# Designing a minibinder for a bacterial nucleotidyltransferase domain-containing protein

Target sequence: MNPKKIDLSQIINAILREVDAEKVILFGSRARGDNKPTSDLDLLVIEKGKFSKERSRWNETKKIRMALKDYKISKDILVFTEEEVNYWKDSINHIIPTCLEEGKVLYERS

Starting minibinder: QIDYAELREEGRENNTYGPVYNAVMDAAEGSEELDELGEELARAFDRYAIKLEDVDPAEVTQLADEFQDAVNQ

Here is the predicted structure of the unmutated complex.
């Protein structure tokens, strides 16, 4: 039985079926190009609007992780709103600037 | 058993909430009770790690203990 192979197009499509993403950015070693086959899949998902009880960061993240559960590598899925990205983009003590500088945009709503 | 201290340190090193969220969510998979407790714990980490708001470390420790006890049931 072959493990499910990483296919970024299929991953993006799976994410878009679950959440209303404005942008999906690959970051970490896979974005830098110094990854190994066992490296984490590091994704930043950016959504419009504010989180609420009905649409929380926890539930958005859970939907994405469940959609990707058949990929047998460790995943680091971060979900932020556009407002949060704008707030943190100039901070030296937050992951957001790192994602924006080294990341590769896999999806952006046109 | 989740090692919250190790996961918190990993989060600090990378300035991200990810390591704790991932571990708690994995442990809660398939259980509505654990999902509710996990979200509560994760929200406490959101306030502490993401928004740079001070949160009482005792509150986080209590929630982590509650979550771990429920996992061990």
């Amino acid at each position: 039985m072959n493990p499910k192979k990483i296919d970024l197009s299929q991953i993006i499509n799976a994410i878009l079926r679950e959440v209303d993403a404005e942008k999906v950015i690959l970051f970490g070693s896979r974005a830098r190009g110094d990854n190994k086959p066992t490296s984490d899949l590091d994704l930043l998902v950016i959504e419009k609007g504010k989180f609420s009880k009905e649409r929380s960061r926890w539930n958005e993240t859970k939907k994405i992780r469940m959609a990707l559960k058949d990929y047998k590598i460790s995943k680091d899925i971060l979900v932020f709103t556009e407002e949060e990205v704008n707030y943190w983009k100039d901070s030296i003590n937050h992951i957001i600037p790192t994602c924006l500088e080294e990341g590769k945009v896999l999806y952006e709503r046109s | 058993q989740i090692d919250y201290a190790e996961l918190r340190e990993e989060g600090r090193e990378n300035n991200t909430y990810g390591p704790v969220y991932n571990a708690v969510m994995d442990a809660a998979e398939g259980s509505e009770e654990l999902d509710e407790l996990g979200e509560e714990l994760a929200r406490a980490f959101d306030r502490y790690a993401i928004k740079l708001e001070d949160v009482d470390p005792a509150e986080v420790t209590q929630l982590a203990d509650e979550f771990q006890d429920a996992v061990n049931q």

All structures and binding effects here are computed, not measured.

## Tyr21His

The binder's Tyr21 packs against the target's Arg57 and Trp58. With histidine there, the mutant underperforms the starting design in silico. It cannot be placed reliably, perhaps because the smaller, more polar ring covers this pair poorly.

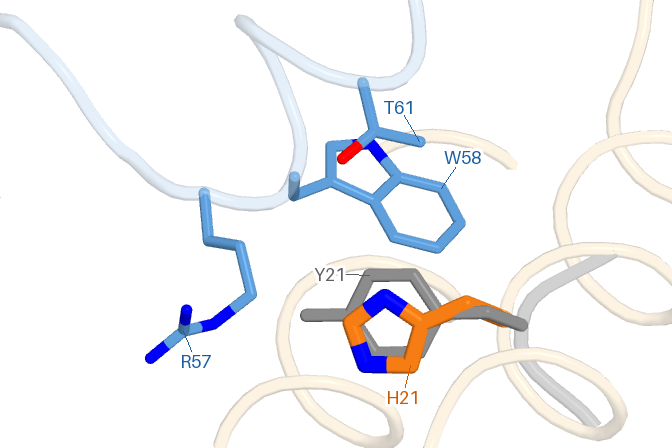
Tyr21His beside Arg57, Trp58 and Thr61, with the old side chain gray, the new one orange and target residues blue. Throughout, dashed lines are the polar contacts of just the one model drawn; some don't hold up in repeat predictions, and the text doesn't count them.

## Gly18His and Met25Tyr

Gly18 grazes the target's Asp76 and Leu78, while Met25 lies against its Trp58, Thr61, Lys62 and Arg65. Computed binding goes down sharply. No dependable pose emerges, and either new ring could be crowding the interface.

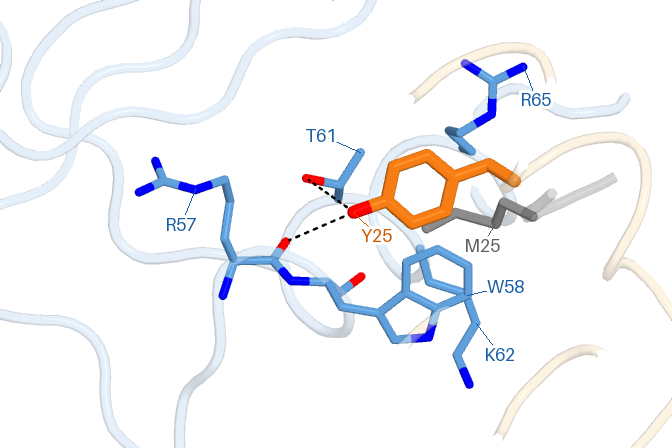
Met25Tyr with the target's Trp58, Thr61, Lys62 and Arg65.

## Asp26Gln

Asp26 forms a salt bridge with the target's Arg65. Glutamine is predicted to be deleterious. The binder's placement becomes uncertain, plausibly because a neutral amide cannot supply that charge pairing.

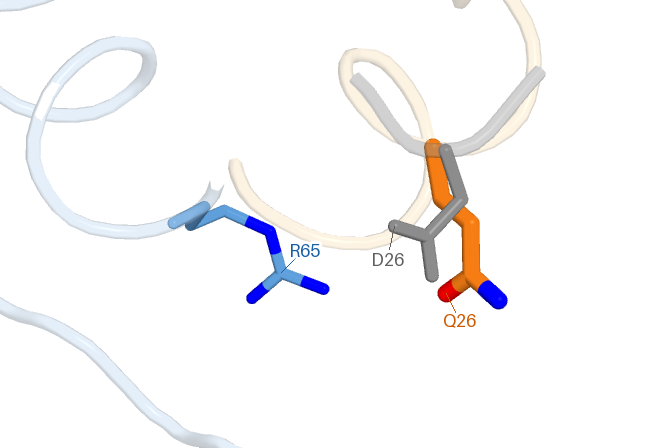
Asp26Gln next to the target's Arg65.

## Asn22Glu and Ala42Met

Asn22 hydrogen-bonds to the target's Arg65 and Lys75 backbone, and Ala42 touches its Trp58. This mutant outperforms the start in silico and becomes the best design so far.

Glu22 packs on Arg65 and Met42 on Trp58. The pose shifts: binder Asp46 gains packing on Arg57, while Asn15 leaves Asn93 and His94, and Tyr17 leaves Leu78. An acid near arginine and a longer nonpolar chain on tryptophan both make sense, but their contributions cannot be separated.

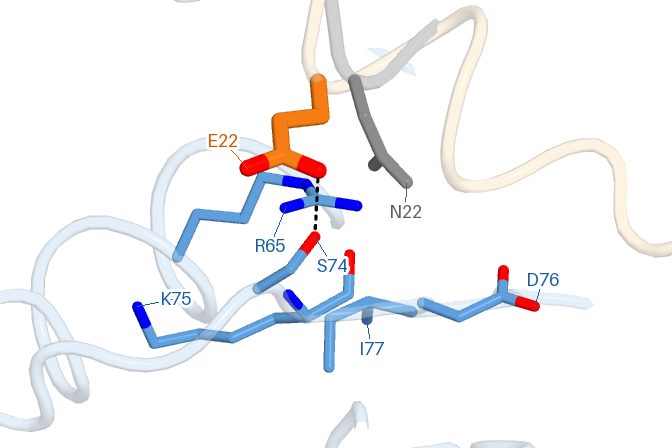
Asn22Glu near the target's Arg65 and Ser74 through Ile77.

## Asn14Leu and Glu22Trp

Asn14 only brushes the target's Asn93, and Glu22 rests on its Arg65. The pair is predicted to be neutral and is not kept. Leu14 reaches His94, Trp22 covers Arg65 and Ile77, and binder Glu29 pairs with Arg65, so extra contacts need not mean a better design.

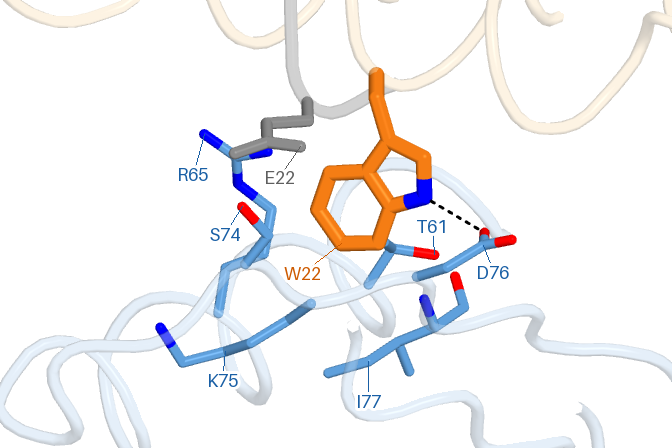
Glu22Trp with the target's Arg65, Lys75 and Ile77.

## Gly38Ala

Gly38, in the binder's third helix, makes glancing contact with the target's Trp58. Adding a methyl group is expected to hurt. Ala38 packs on the indole, but binder Asp35 loses its hydrogen bond to it, suggesting that glycine leaves room Trp58 needs.

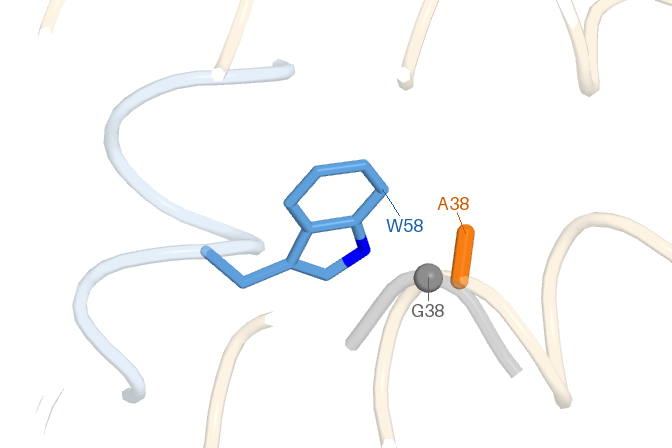
Gly38Ala beside the target's Trp58.

## Asn15Lys, Tyr17Val and Glu39Lys

Asn15 skims the target's Ile95, Tyr17 packs on its Phe80, and Glu39 hydrogen-bonds to its Ser56 while lying against Trp58. The combination is predicted to be severely damaging. No trustworthy complex results; losing an aromatic ring and adding positive charge near a basic target helix are both possible causes.

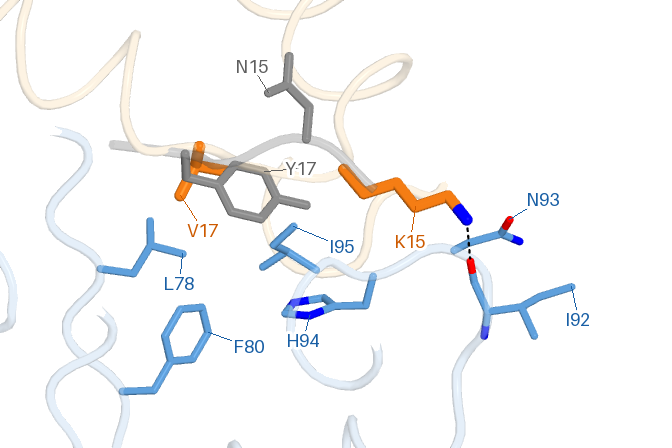
Asn15Lys and Tyr17Val near the target's Leu78, Phe80, His94 and Ile95.

## Asn14Phe, Asp35Asn and Glu39Asp

Asn14 sits at the edge of the target's Asn93. Asp35 bonds to the target's Trp58 and Lys62, and Glu39 contacts its Ser56 and Trp58. Computed binding goes down. Phe14 finds no stable partner, Asp39 keeps its predecessor's contacts, and Asn35 has only a hydrogen bond to Lys62. The lost salt bridge is a reasonable suspect, though it is not isolated.

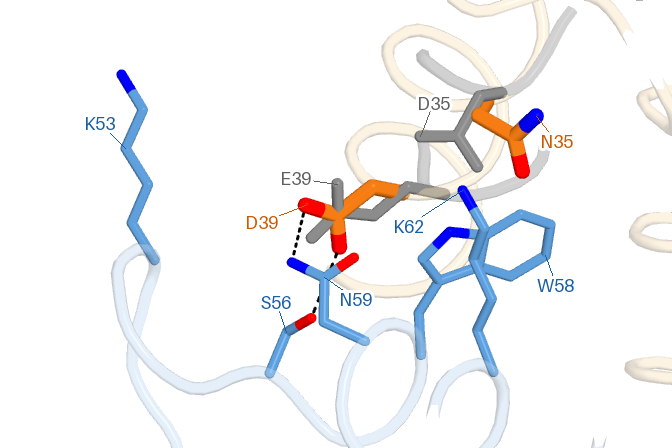
Glu39Asp and Asp35Asn around the target's Ser56, Trp58 and Lys62.

## Thr16Arg

The binder's loop residue Thr16 has no consistent target contact in the best design so far. With arginine, the mutant underperforms in silico. Arg16 forms salt bridges with the target's Asp40 and Asp76, and binder Tyr17 gains packing on Ile95, so the contacts do not explain the decline.

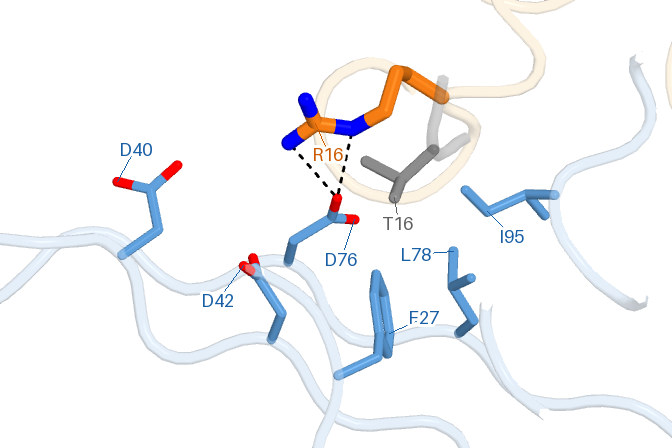
Thr16Arg with the target's Asp40, Asp42, Asp76 and Ile95.

## Leu52Arg

Leu52, in a binder loop, leans on the target's Trp88. Arginine is predicted to be beneficial, making this the best design so far. Arg52 still packs on Trp88 and adds a hydrogen bond to the Asn93 backbone. Its long chain probably preserves the packing while its tip supplies a donor that leucine lacks.

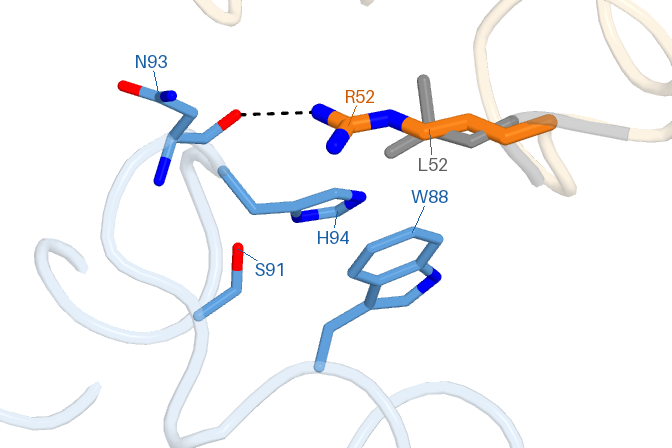
Leu52Arg by the target's Trp88 and Asn93.

## Asn15Val, Glu22Trp and Met42Tyr

Asn15 now packs on the target's His94 and Ile95 and hydrogen-bonds to the Ile95 backbone. Glu22 and Met42 rest on the target's Arg65 and Trp58, respectively. These replacements are expected to hurt badly.

Val15 loses steady contact, Trp22 spreads over Arg65, Lys75 and Ile77, and Tyr42 engages Arg57 and Trp58. Meanwhile, binder Tyr21 and Asp35 lose their contacts with Trp58, and Glu39 its bond to Ser56. Since Trp22 appeared in a neutral mutant, Val15 and a crowding Tyr42 are likelier causes.

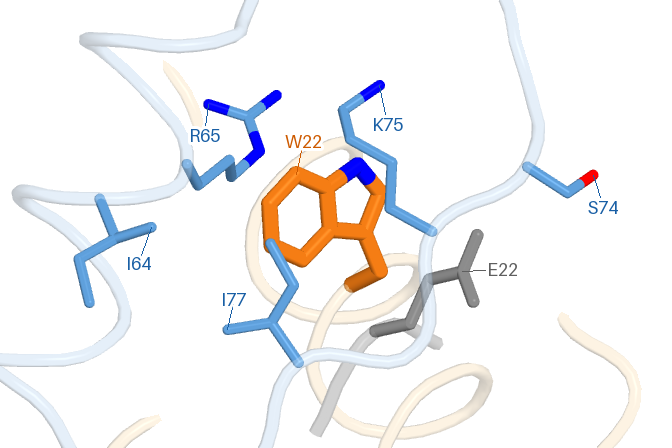
Glu22Trp against the target's Arg65, Lys75 and Ile77.

## Met25Phe

Met25 packs on the target's Trp58, Thr61 and Lys62. Computed binding drops steeply with phenylalanine. The ring keeps those partners and adds Arg65, so the contacts offer no explanation; a rigid side chain may fit this particular pose less well.

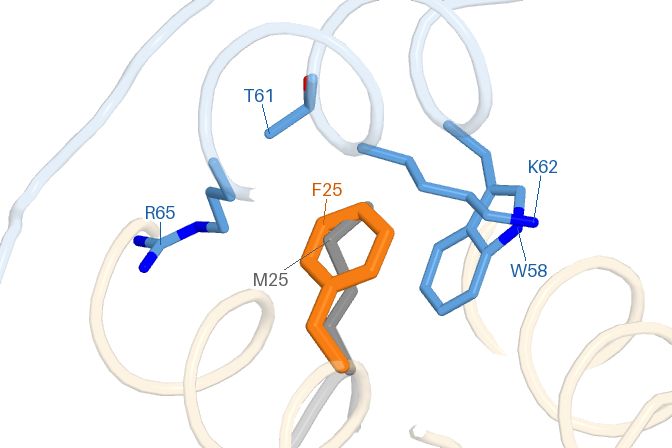
Met25Phe among the target's Trp58, Thr61, Lys62 and Arg65.

## Pro19Glu and Ile50Pro

Pro19 lightly touches the target's Asp76. Ile50 packs on the target's Arg57 and Phe80, and its backbone hydrogen-bonds to Trp88. This mutant is predicted to be strongly deleterious. Glu19 lands near the target's like-charged Asp40, and Pro50 only packs on Trp88. Repulsion, lost packing and proline's effect on the helix could all contribute.

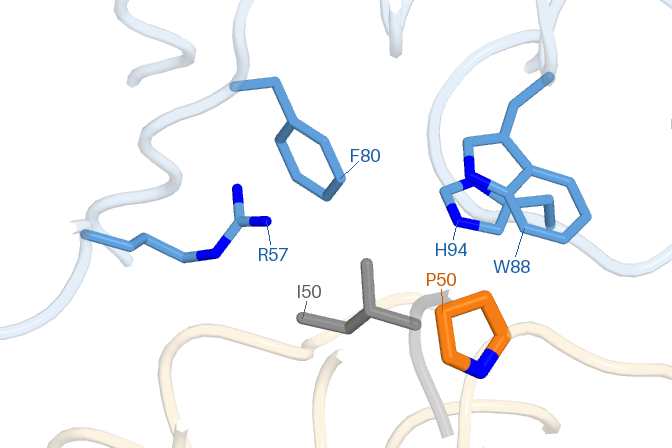
Ile50Pro with the target's Arg57, Phe80 and Trp88.

## Val24Ala and Arg52Tyr

Val24 contacts the target's Trp58, while Arg52 holds its Trp88 and Asn93 backbone. The mutant underperforms in silico. Ala24 still touches Trp58, but Tyr52 has no lasting partner, which probably forfeits the arginine's benefit. The smaller alanine may also cost something.

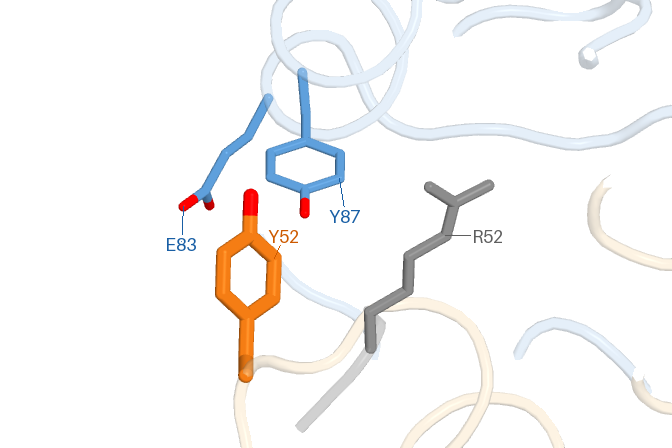
Arg52Tyr near the target's Glu83 and Tyr87, with the old binder overlaid on the new pose.

## Gly38Ala and Glu39Asp

Gly38 grazes the target's Trp58; Glu39 packs on that ring and hydrogen-bonds to Ser56. Together the replacements are predicted to be damaging. Both new residues only brush Trp58, the Ser56 bond disappears, and binder Asp35 again loses its bond to Trp58. That echoes Gly38Ala alone, despite added packing on the target's Leu78 and Arg65.

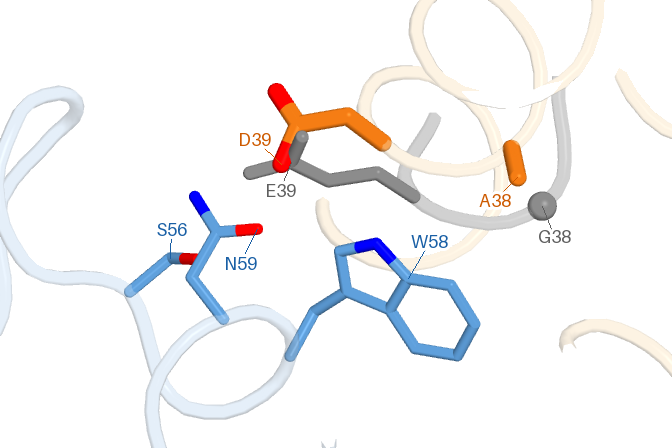
Glu39Asp and Gly38Ala near the target's Ser56, Trp58 and Asn59.

## Asn15Gly, Thr16Arg and Met25Phe

Asn15 engages the target's His94 and Ile95, Thr16 has no steady partner, and Met25 sits on the target's Trp58, Thr61 and Lys62. Computed binding goes up greatly, and this becomes the best design so far.

Gly15 skims Leu78, Phe80, His94 and Ile95, Arg16 packs on Ile95, and Phe25 now lies on Lys62, Arg65 and Met66. Binder Tyr17 gains packing on Arg57 and Leu78 and a hydrogen bond to the Val79 backbone, although Asp35 and Glu39 lose their hydrogen bonds to Trp58 and Ser56.

Arg16 and Phe25 each underperformed alone in silico. Glycine may let the loop settle so that both fit, but it is never tested alone, so the credit belongs to the combination.

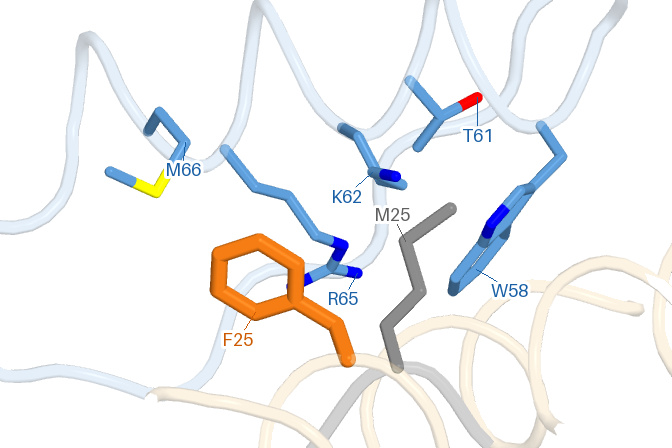
Met25Phe with the target's Trp58, Lys62, Arg65 and Met66.

## Glu9Leu and Glu40Ala

Neither of these binder glutamates has a steady target contact. Replacing both is predicted to be highly damaging. The new residues also make no stable contact, yet binder Arg16 pairs with the target's Asp42 and Asp76, and Glu22 loses Ser74 and the Lys75 backbone. The effect seems indirect, perhaps through the binder's fold or overall charge.

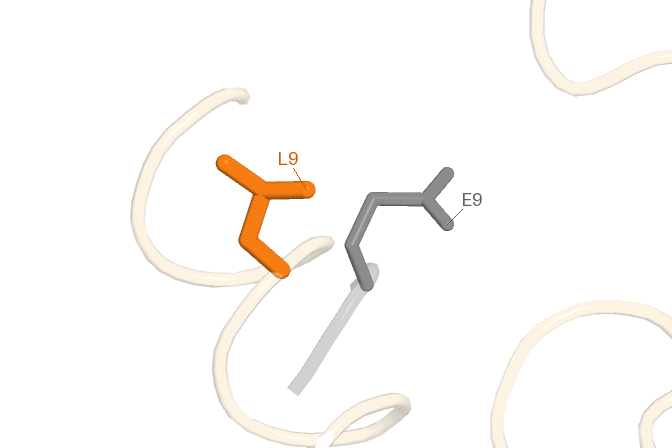
Glu9Leu, with no target residue close enough to draw.

## Glu9Leu and Glu39Gly

Glu9 lies off the interface, while Glu39 packs on the target's Trp58. This pair is expected to hurt. Leu9 remains without a partner, Gly39 scarcely reaches Trp58, and binder Arg16 again pairs with the target's Asp42 and Asp76. Reduced packing or lost negative charge could be responsible.

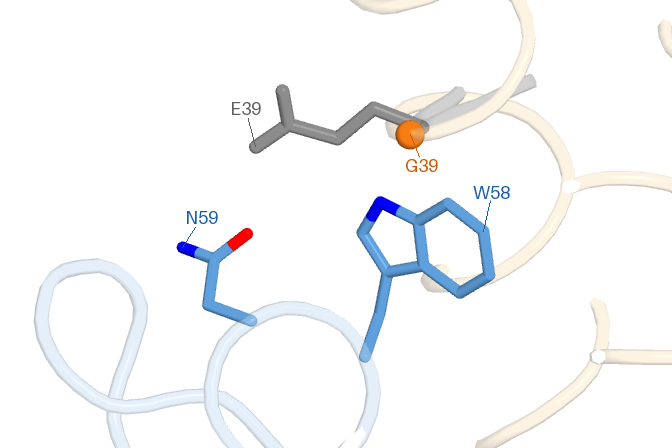
Glu39Gly beside the target's Trp58 and Asn59.

## The final design

The best design overall carries Asn15Gly, Thr16Arg, Asn22Glu, Met25Phe, Ala42Met and Leu52Arg. It far outperforms the start in silico, and its interface is predicted with confidence.

Final sequence: QIDYAELREEGRENGRYGPVYEAVFDAAEGSEELDELGEELMRAFDRYAIKREDVDPAEVTQLADEFQDAVNQ

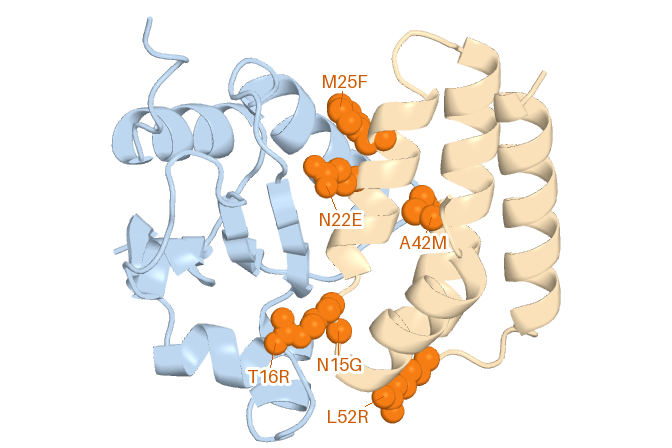
The final complex, with the target pale blue, the binder pale orange and side chains that differ from the start as orange spheres.

## What this target wants

The predictions favor a close wrap around the target's Trp58, made by binder Tyr21, Val24, Glu39 and Met42, with Gly38 leaving space. Tyr17 supplies a ring for the target's Arg57, Leu78 and Phe80 and a hydrogen bond to its Val79 backbone, while Ile50 adds nonpolar packing on Arg57.

They also favor acids facing the target's basic helix: binder Glu22 with Arg65, Asp35 with Lys62 and Asp46 with Arg57, with Asp26 best left acidic too. Position 52 suits arginine, which packs on the target's Trp88. Arg16, on the target's Ile95, and Phe25, on its Lys62, Arg65 and Met66, are favored only as a set with Gly15.

The modelled results argue against shrinking the binder's tyrosines, enlarging Gly38, putting proline at 50 or stripping away acids, even those outside the interface. Salt bridges from binder Arg16 to the target's aspartates look attractive, but they appear only in mutants that underperform in silico.